Designing a minibinder against sporulation protein YabP

The target is sporulation protein YabP from Bacillota: MNDDLANLGQNIILEDRSKLSISGVEQVDNFNENTISLGTVRGGITIKGEDLNISKLNLEDGNVIIDGTINSITYINKEATGGKGGGFLGKMFK

The starting minibinder is: STDGLTPVEKEVVRIVKENFPDFVEMSIPEQIKSLLKLFDKYQGNNEIQRVLIKMLRALKRMQ

Structure prediction before any mutation:
Amino acid sequence: MNDDLANLGQNIILEDRSKLSISGVEQVDNFNENTISLGTVRGGITIKGEDLNISKLNLEDGNVIIDGTINSITYINKEATGGKGGGFLGKMFK
Amino acid sequence: STDGLTPVEKEVVRIVKENFPDFVEMSIPEQIKSLLKLFDKYQGNNEIQRVLIKMLRALKRMQ
């Protein structure tokens, strides 16, 4: 029950401009030291910064912790493009 | 499919098989849990982590 109430919305917590915690994350779309792009229950989020790293990734709970210098956090209204996931995994393990 | 995989992607396949020999037979939720453990294990290696992210995205689309 208590975790379900926290998962009804989204929390973004930024500490010292260097530790960013985001809930409601469904997937990571892009990840490098300057840009992290997330798909979330509230839309896309683009994080820009320097020396960015994902120090915790829990897609079962939807929690992501990002370390580094955070320059901006931007919500992006992107339409889902839909996709099929099975082809890539089949190549890897067939 | 060798022409469809990069050298890093082939390396990640080897890593997954070494750590989780029964990966292909796992359920999708179990596969996701296994890849998240590898993501944590390979902190500091962005190339491997990006492939793991690509795999995680594919698994989430299959749910």

All structures and outcomes here are computed predictions, untested in the laboratory.

1. Problem: What happens on changing leucine 36 to tyrosine in the binder's second helix? Solution: The substitution is predicted to weaken binding. Leu36 rests against the target's Leu57 and Leu59, whereas the tyrosine variant cannot be placed reliably on the target. A polar hydroxyl may be unwelcome beside these leucines, but without a dependable structure that is a guess. The starting design remains the incumbent, the best design so far, on which each step builds.

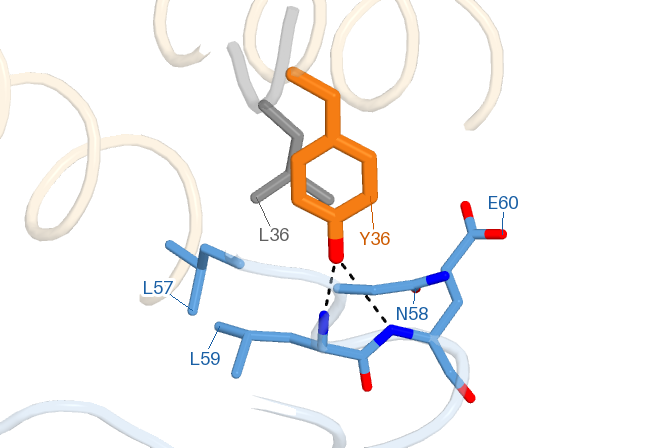
Leucine 36 to tyrosine near target Leu57, Leu59 and Glu60, with the old side chain gray, the new one orange and target residues blue. The close-ups each come from a single predicted structure, whose polar contacts are dashed; some don't hold up in repeat predictions, and the text doesn't count them.

2. Problem: How does the design respond to changing arginine 57 to phenylalanine in its third helix? Solution: It is predicted to bind far more tightly. The arginine lies against target Val28 and forms a salt bridge with Asp29. The phenylalanine instead meets target Val25, Glu26, Gln27, Leu57 and Leu59, suggesting that burying a ring among nonpolar side chains is worth more than the charge pair. Other contacts shift too: binder Ile32 reaches target Leu59, and binder Phe39 trades target Phe31 for Lys56. This design becomes the incumbent.

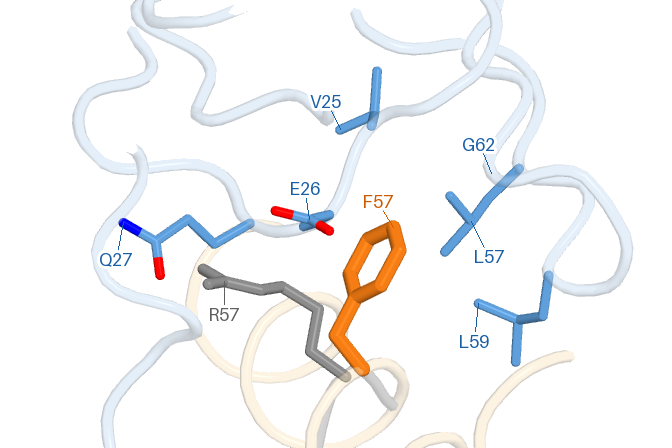
Arginine 57 to phenylalanine, with the old binder laid onto the new pose, near target Val25, Glu26, Gln27, Leu57 and Leu59.

3. Problem: What comes of changing lysine 60 to glutamine, further along the same helix? Solution: This is expected to reduce affinity. Both side chains touch target Leu59, and glutamine adds a hydrogen bond to its backbone. Elsewhere, despite some gains, binder Ile32 loses target Leu59 and binder Phe39 loses target Ile54 and Lys56. The lost packing may outweigh the new bond, and Lys60 stays.

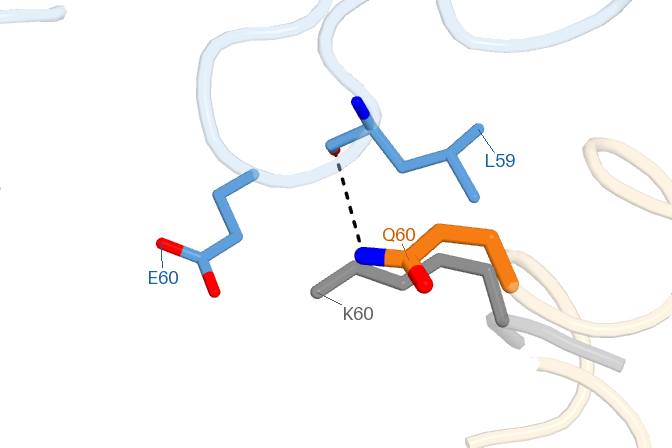
Lysine 60 to glutamine beside target Leu59 and Glu60.

4. Problem: What is the effect of changing asparagine 46 to proline, early in the binder's third helix? Solution: The substitution is computed to be unfavorable. Asn46 sits against target Phe31 and Asn32, while proline only grazes target Asn53. Binder Phe39 also loses target Ile54. Proline's compact, rigid ring probably cannot cover the same surface, and the incumbent keeps asparagine.

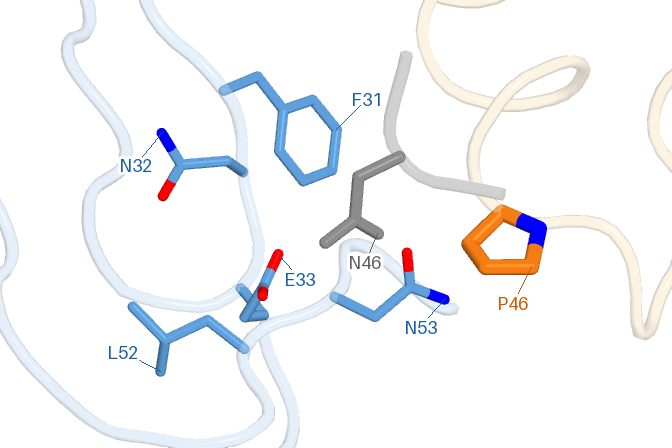
Asparagine 46 to proline near target Phe31, Asn32 and Asn53.

5. Problem: How does changing glutamate 9 to isoleucine in the binder's first helix play out? Solution: It is predicted to be damaging. Glu9 contacts target Phe88, whereas isoleucine contacts target Met92, with which binder Leu5 and Val12 both lose touch. The added hydrophobic group seems to displace existing packing instead of extending it, so Glu9 is retained.

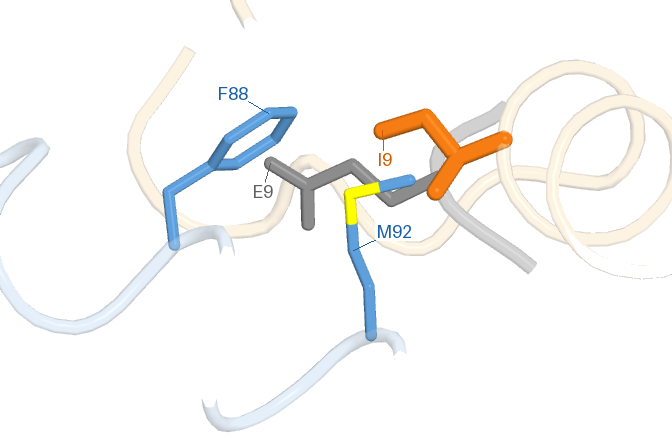
Glutamate 9 to isoleucine with target Phe88 and Met92.

6. Problem: What follows from changing glutamine 43 to threonine, in the loop between the binder's second and third helices? Solution: The variant is predicted to bind more weakly. Gln43 hydrogen bonds to target Asn53 and to the backbone of Ser55, and also leans on that serine. Threonine makes only glancing contact with Asn53, probably because it is too short to span the gap. The incumbent stands.

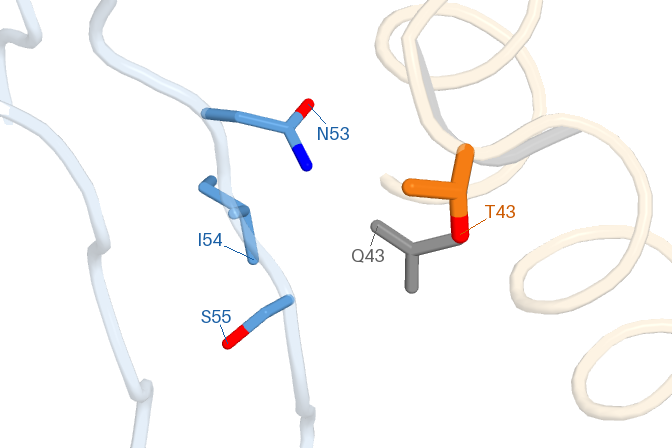
Glutamine 43 to threonine beside target Asn53, Ile54 and Ser55.

7. Problem: What happens on changing arginine 61 to glutamine, near the end of the binder's third helix? Solution: Predicted binding is about the same. Arginine touches target Gly83, and glutamine only brushes the loop from Gly83 to Gly85, while binder Asn46 gains a hydrogen bond to the backbone of target Leu52. The positive charge appears to matter little here, but with no clear gain, Arg61 stays.

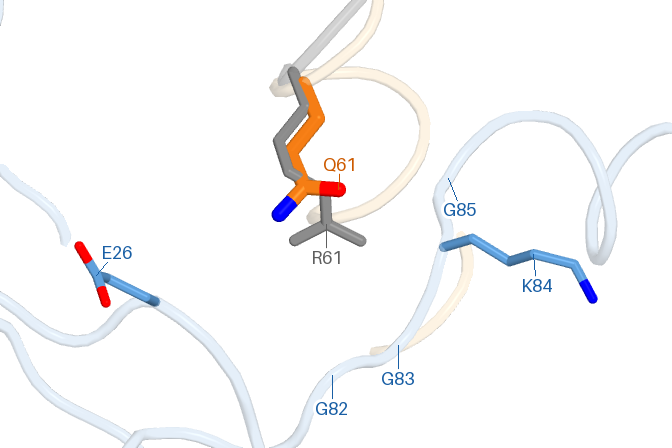
Arginine 61 to glutamine near target Glu26, Gly83, Lys84 and Gly85.

8. Problem: What is the effect of changing arginine 50 to leucine in the binder's third helix? Solution: This is predicted to strengthen binding greatly. Arginine contacts target Phe31, and leucine reaches both Phe31 and Val28. A compact nonpolar side chain plausibly covers this hydrophobic patch without the cost of partly burying a charge. Elsewhere, the backbone of binder Gly4 gains a hydrogen bond to target Lys91, and binder Lys54 and Arg61 engage target Lys84, though binder Glu9 leaves target Phe88. The new incumbent carries Leu50 and Phe57.

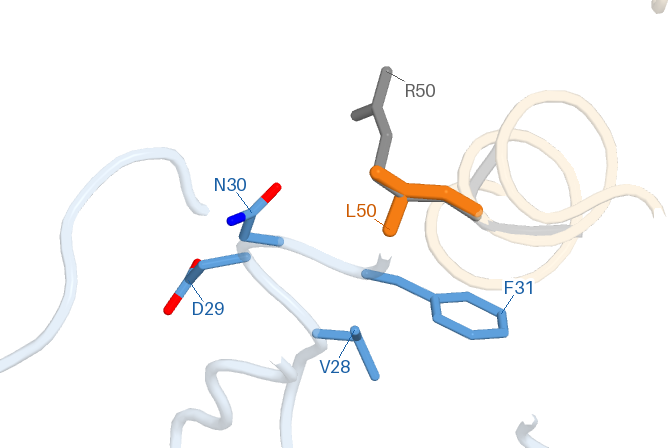
Arginine 50 to leucine beside target Val28, Asp29, Asn30 and Phe31.

9. Problem: How does the design respond to changing leucine 36 to phenylalanine in its second helix? Solution: The substitution is predicted to be tolerated, with no clear gain. Leu36 now only skims target Leu57, while phenylalanine settles against Leu57 and Leu59. Binder Phe39 loses target Leu57, however, so one ring may simply take over from another. The contrast with tyrosine points to its hydroxyl, although that step starts from a different incumbent. Leu36 is kept.

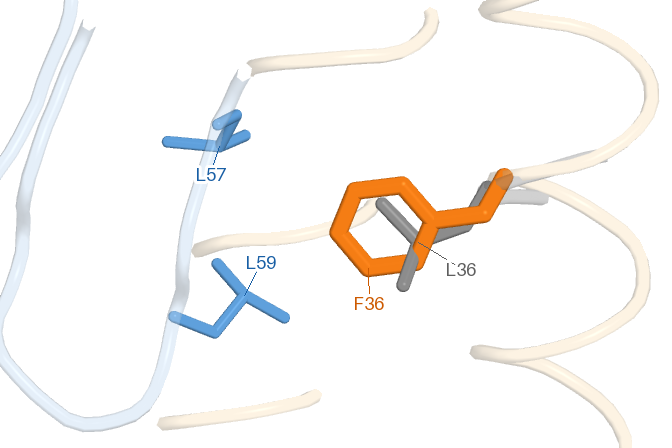
Leucine 36 to phenylalanine with target Leu57 and Leu59.

10. Problem: What comes of changing arginine 61 to lysine in the binder's third helix? Solution: Expected affinity hardly moves. In this incumbent, arginine hydrogen bonds to the backbones of target Glu26 and Lys84, whereas lysine makes only faint contact with Gln27, Gly83 and Lys84. Those bonds seem to add little, perhaps because water can satisfy the same groups. Arg61 remains.

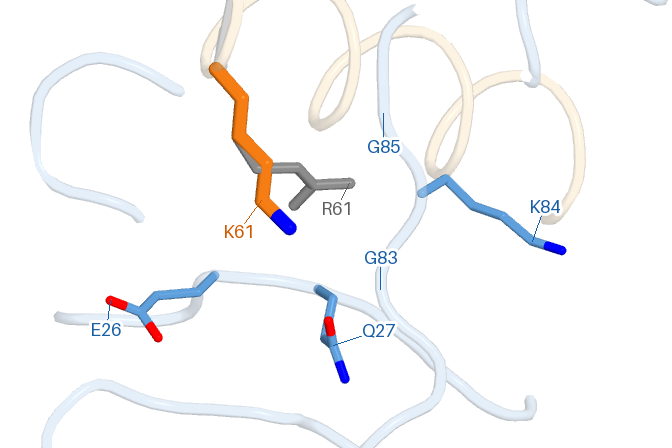
Arginine 61 to lysine near target Glu26, Gln27, Gly83 and Lys84.

11. Problem: What follows from changing aspartate 3 to isoleucine in the binder's opening loop? Solution: The change is computed to be neutral. Aspartate scarcely reaches target Lys91, and isoleucine finds no lasting partner. A hydrophobic side chain presumably offers nothing without a surface to bury against, and the incumbent is unchanged.

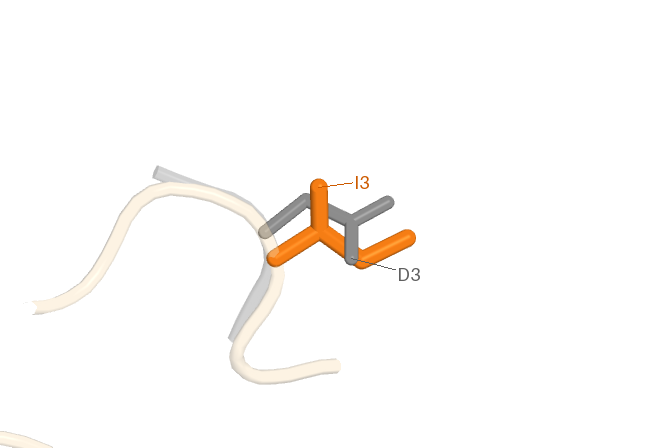
Aspartate 3 to isoleucine, with no target residue close enough to be drawn.

12. Problem: How does changing phenylalanine 57 to tryptophan in the binder's third helix play out? Solution: It is predicted to weaken binding. Tryptophan keeps target Val25, Glu26, Leu57 and Leu59 and adds a hydrogen bond to the Glu26 backbone, but gives up Gln27. Binder Ile53 also loses target Ile54 and Leu57, which suggests that the larger ring pushes neighboring packing apart. Phe57 is carried forward.

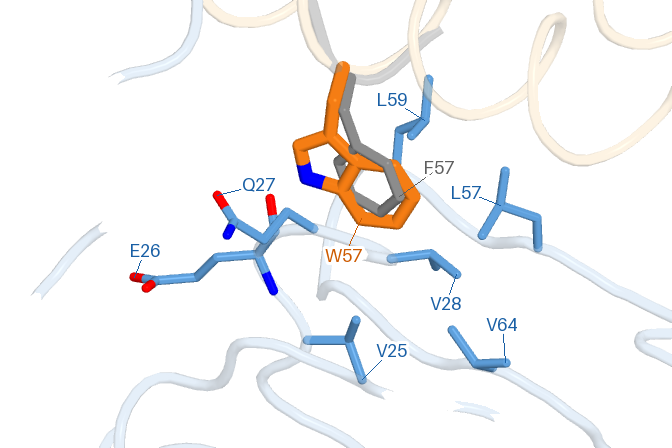
Phenylalanine 57 to tryptophan among target Val25, Glu26, Gln27, Leu57 and Leu59.

13. Problem: What happens on changing leucine 50 to methionine in the same helix? Solution: This step is expected to reduce affinity. Methionine keeps target Phe31 but exchanges Val28 for the polar Asp29 and Asn30. The contacts with target Lys84 and Lys91 that accompany leucine in step 8 also disappear. Shape seems to count as well as hydrophobicity, and the branched Leu50 stays.

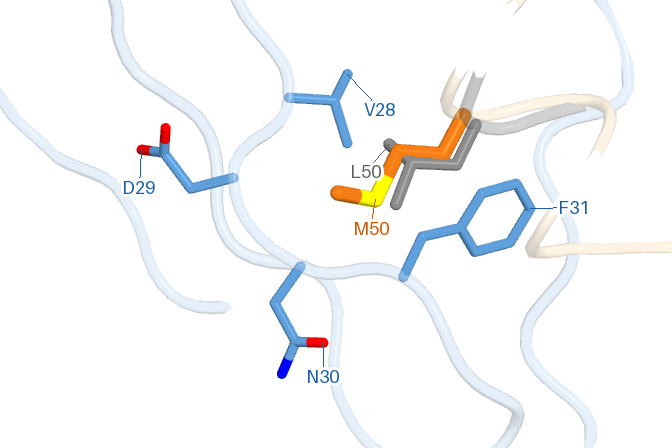
Leucine 50 to methionine beside target Val28, Asp29, Asn30 and Phe31.

14. Problem: What is the effect of changing glutamine 43 to methionine, in the loop before the binder's third helix? Solution: The variant is predicted to bind about as tightly as the incumbent. Methionine gives up the hydrogen bonds to target Asn53 and Ser55 but still lies against Ser55. Taken with the threonine result, this suggests that reach matters more here than hydrogen bonding. Gln43 is retained.

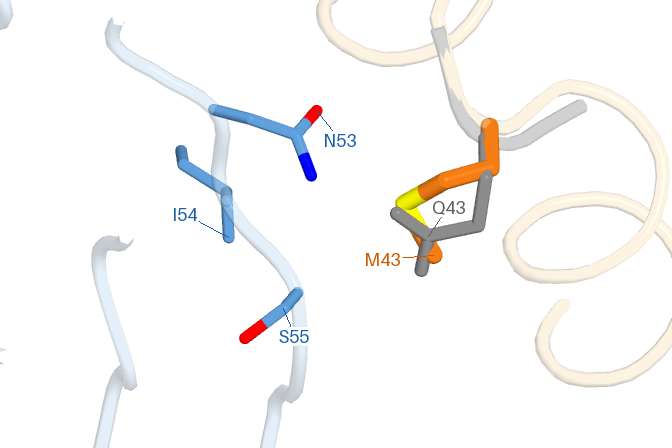
Glutamine 43 to methionine beside target Asn53, Ile54 and Ser55.

15. Problem: What comes of changing lysine 17 to valine in the binder's first helix? Solution: Computed binding is essentially unchanged. Both residues touch target Phe93, so valine can apparently stand in for the hydrocarbon part of lysine. Binder Gln43 loses its packing against target Ser55 at no evident cost. The incumbent keeps Lys17.

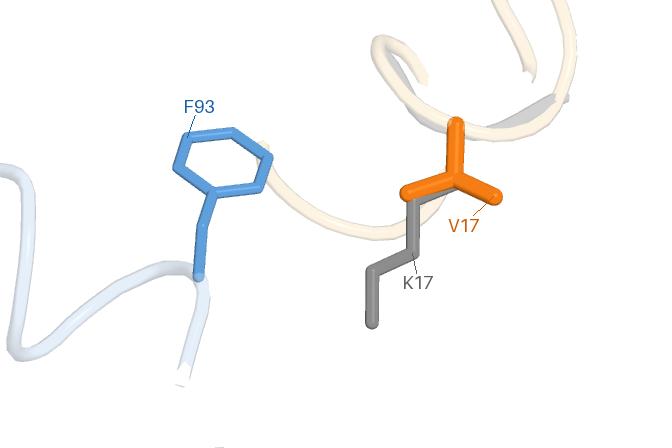
Lysine 17 to valine next to target Phe93.

16. Problem: How does the design respond to changing asparagine 46 to tyrosine in its third helix? Solution: This is predicted to be tolerated, without advantage. Tyrosine preserves the contacts with target Phe31 and Asn32, adds Glu33 and hydrogen bonds to the Leu52 backbone. Meanwhile binder Phe39 loses target Ser55, Lys56 and Leu57, so gains and losses may cancel. Asn46 stays.

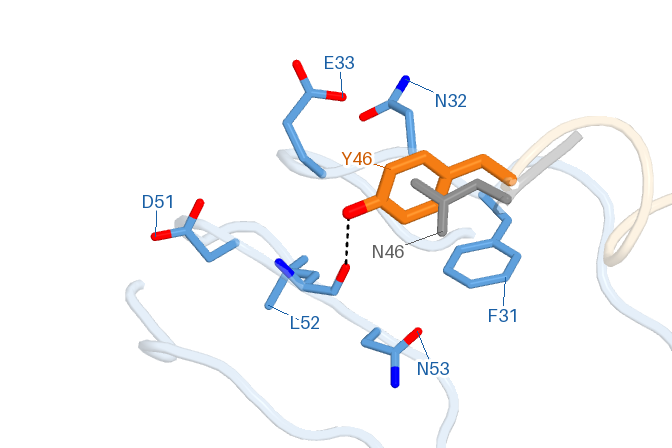
Asparagine 46 to tyrosine near target Phe31, Asn32, Glu33 and Leu52.

17. Problem: What follows from changing aspartate 3 to glutamate in the binder's opening loop? Solution: Predicted affinity is much the same. Aspartate only grazes target Lys91, and the longer glutamate holds no consistent contact. The hydrogen bond from binder Gly4 to that lysine is also lost, suggesting that it contributes little. Asp3 remains.

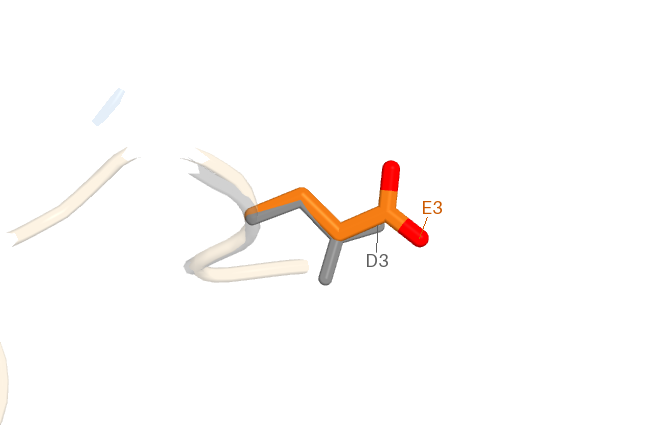
Aspartate 3 to glutamate, with no target residue near enough to be shown.

The best design overall combines arginine 57 to phenylalanine with arginine 50 to leucine. Its interface is modelled with confidence, and it is predicted to bind far more tightly than the starting design.

Its sequence is: STDGLTPVEKEVVRIVKENFPDFVEMSIPEQIKSLLKLFDKYQGNNEIQLVLIKMLFALKRMQ

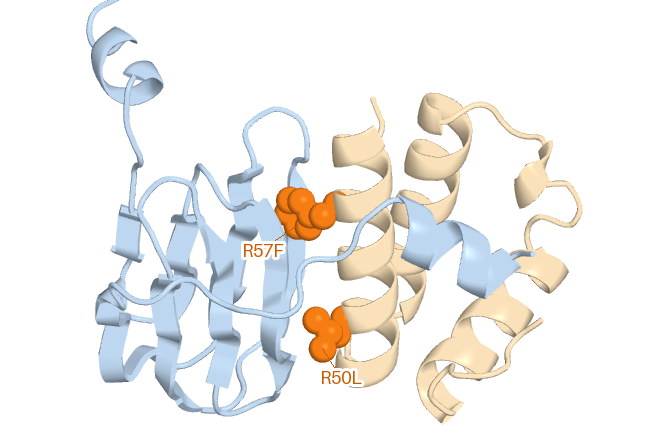
The whole final complex, with the target pale blue, the binder pale orange and the substituted Leu50 and Phe57 side chains as orange spheres.

The predictions favor a binder whose third helix lays well-fitted hydrophobic side chains on the target's strands and adjoining loops. At binder position 57 they prefer phenylalanine, spanning target Val25, Leu57 and Leu59, over arginine or the bulkier tryptophan. At position 50 they prefer leucine, covering target Val28 and Phe31, over arginine or methionine. Binder Phe39 and Ile53 extend this packing onto target Ile54 and Leu57.

In a second modelled patch, binder Met55 meets target Phe88, Leu89, Met92 and Phe93, and binder Val13, Val16, Phe23 and Val24 gather around that last ring, although no step tests these binder residues. Around the main patch, the predictions favor a long side chain at binder position 43 that reaches target Ser55, a residue at 46 that stays on target Phe31 and Asn32, and keeping binder Glu9 and Lys60. Binder positions 3, 17 and 61 are computed to tolerate the substitutions tried.

The predictions argue against tyrosine at binder position 36, threonine at 43 and proline at 46. They also discourage adding a hydrogen bond or a larger side chain at the expense of neighboring packing, a trade that is computed to be neutral at best against this target.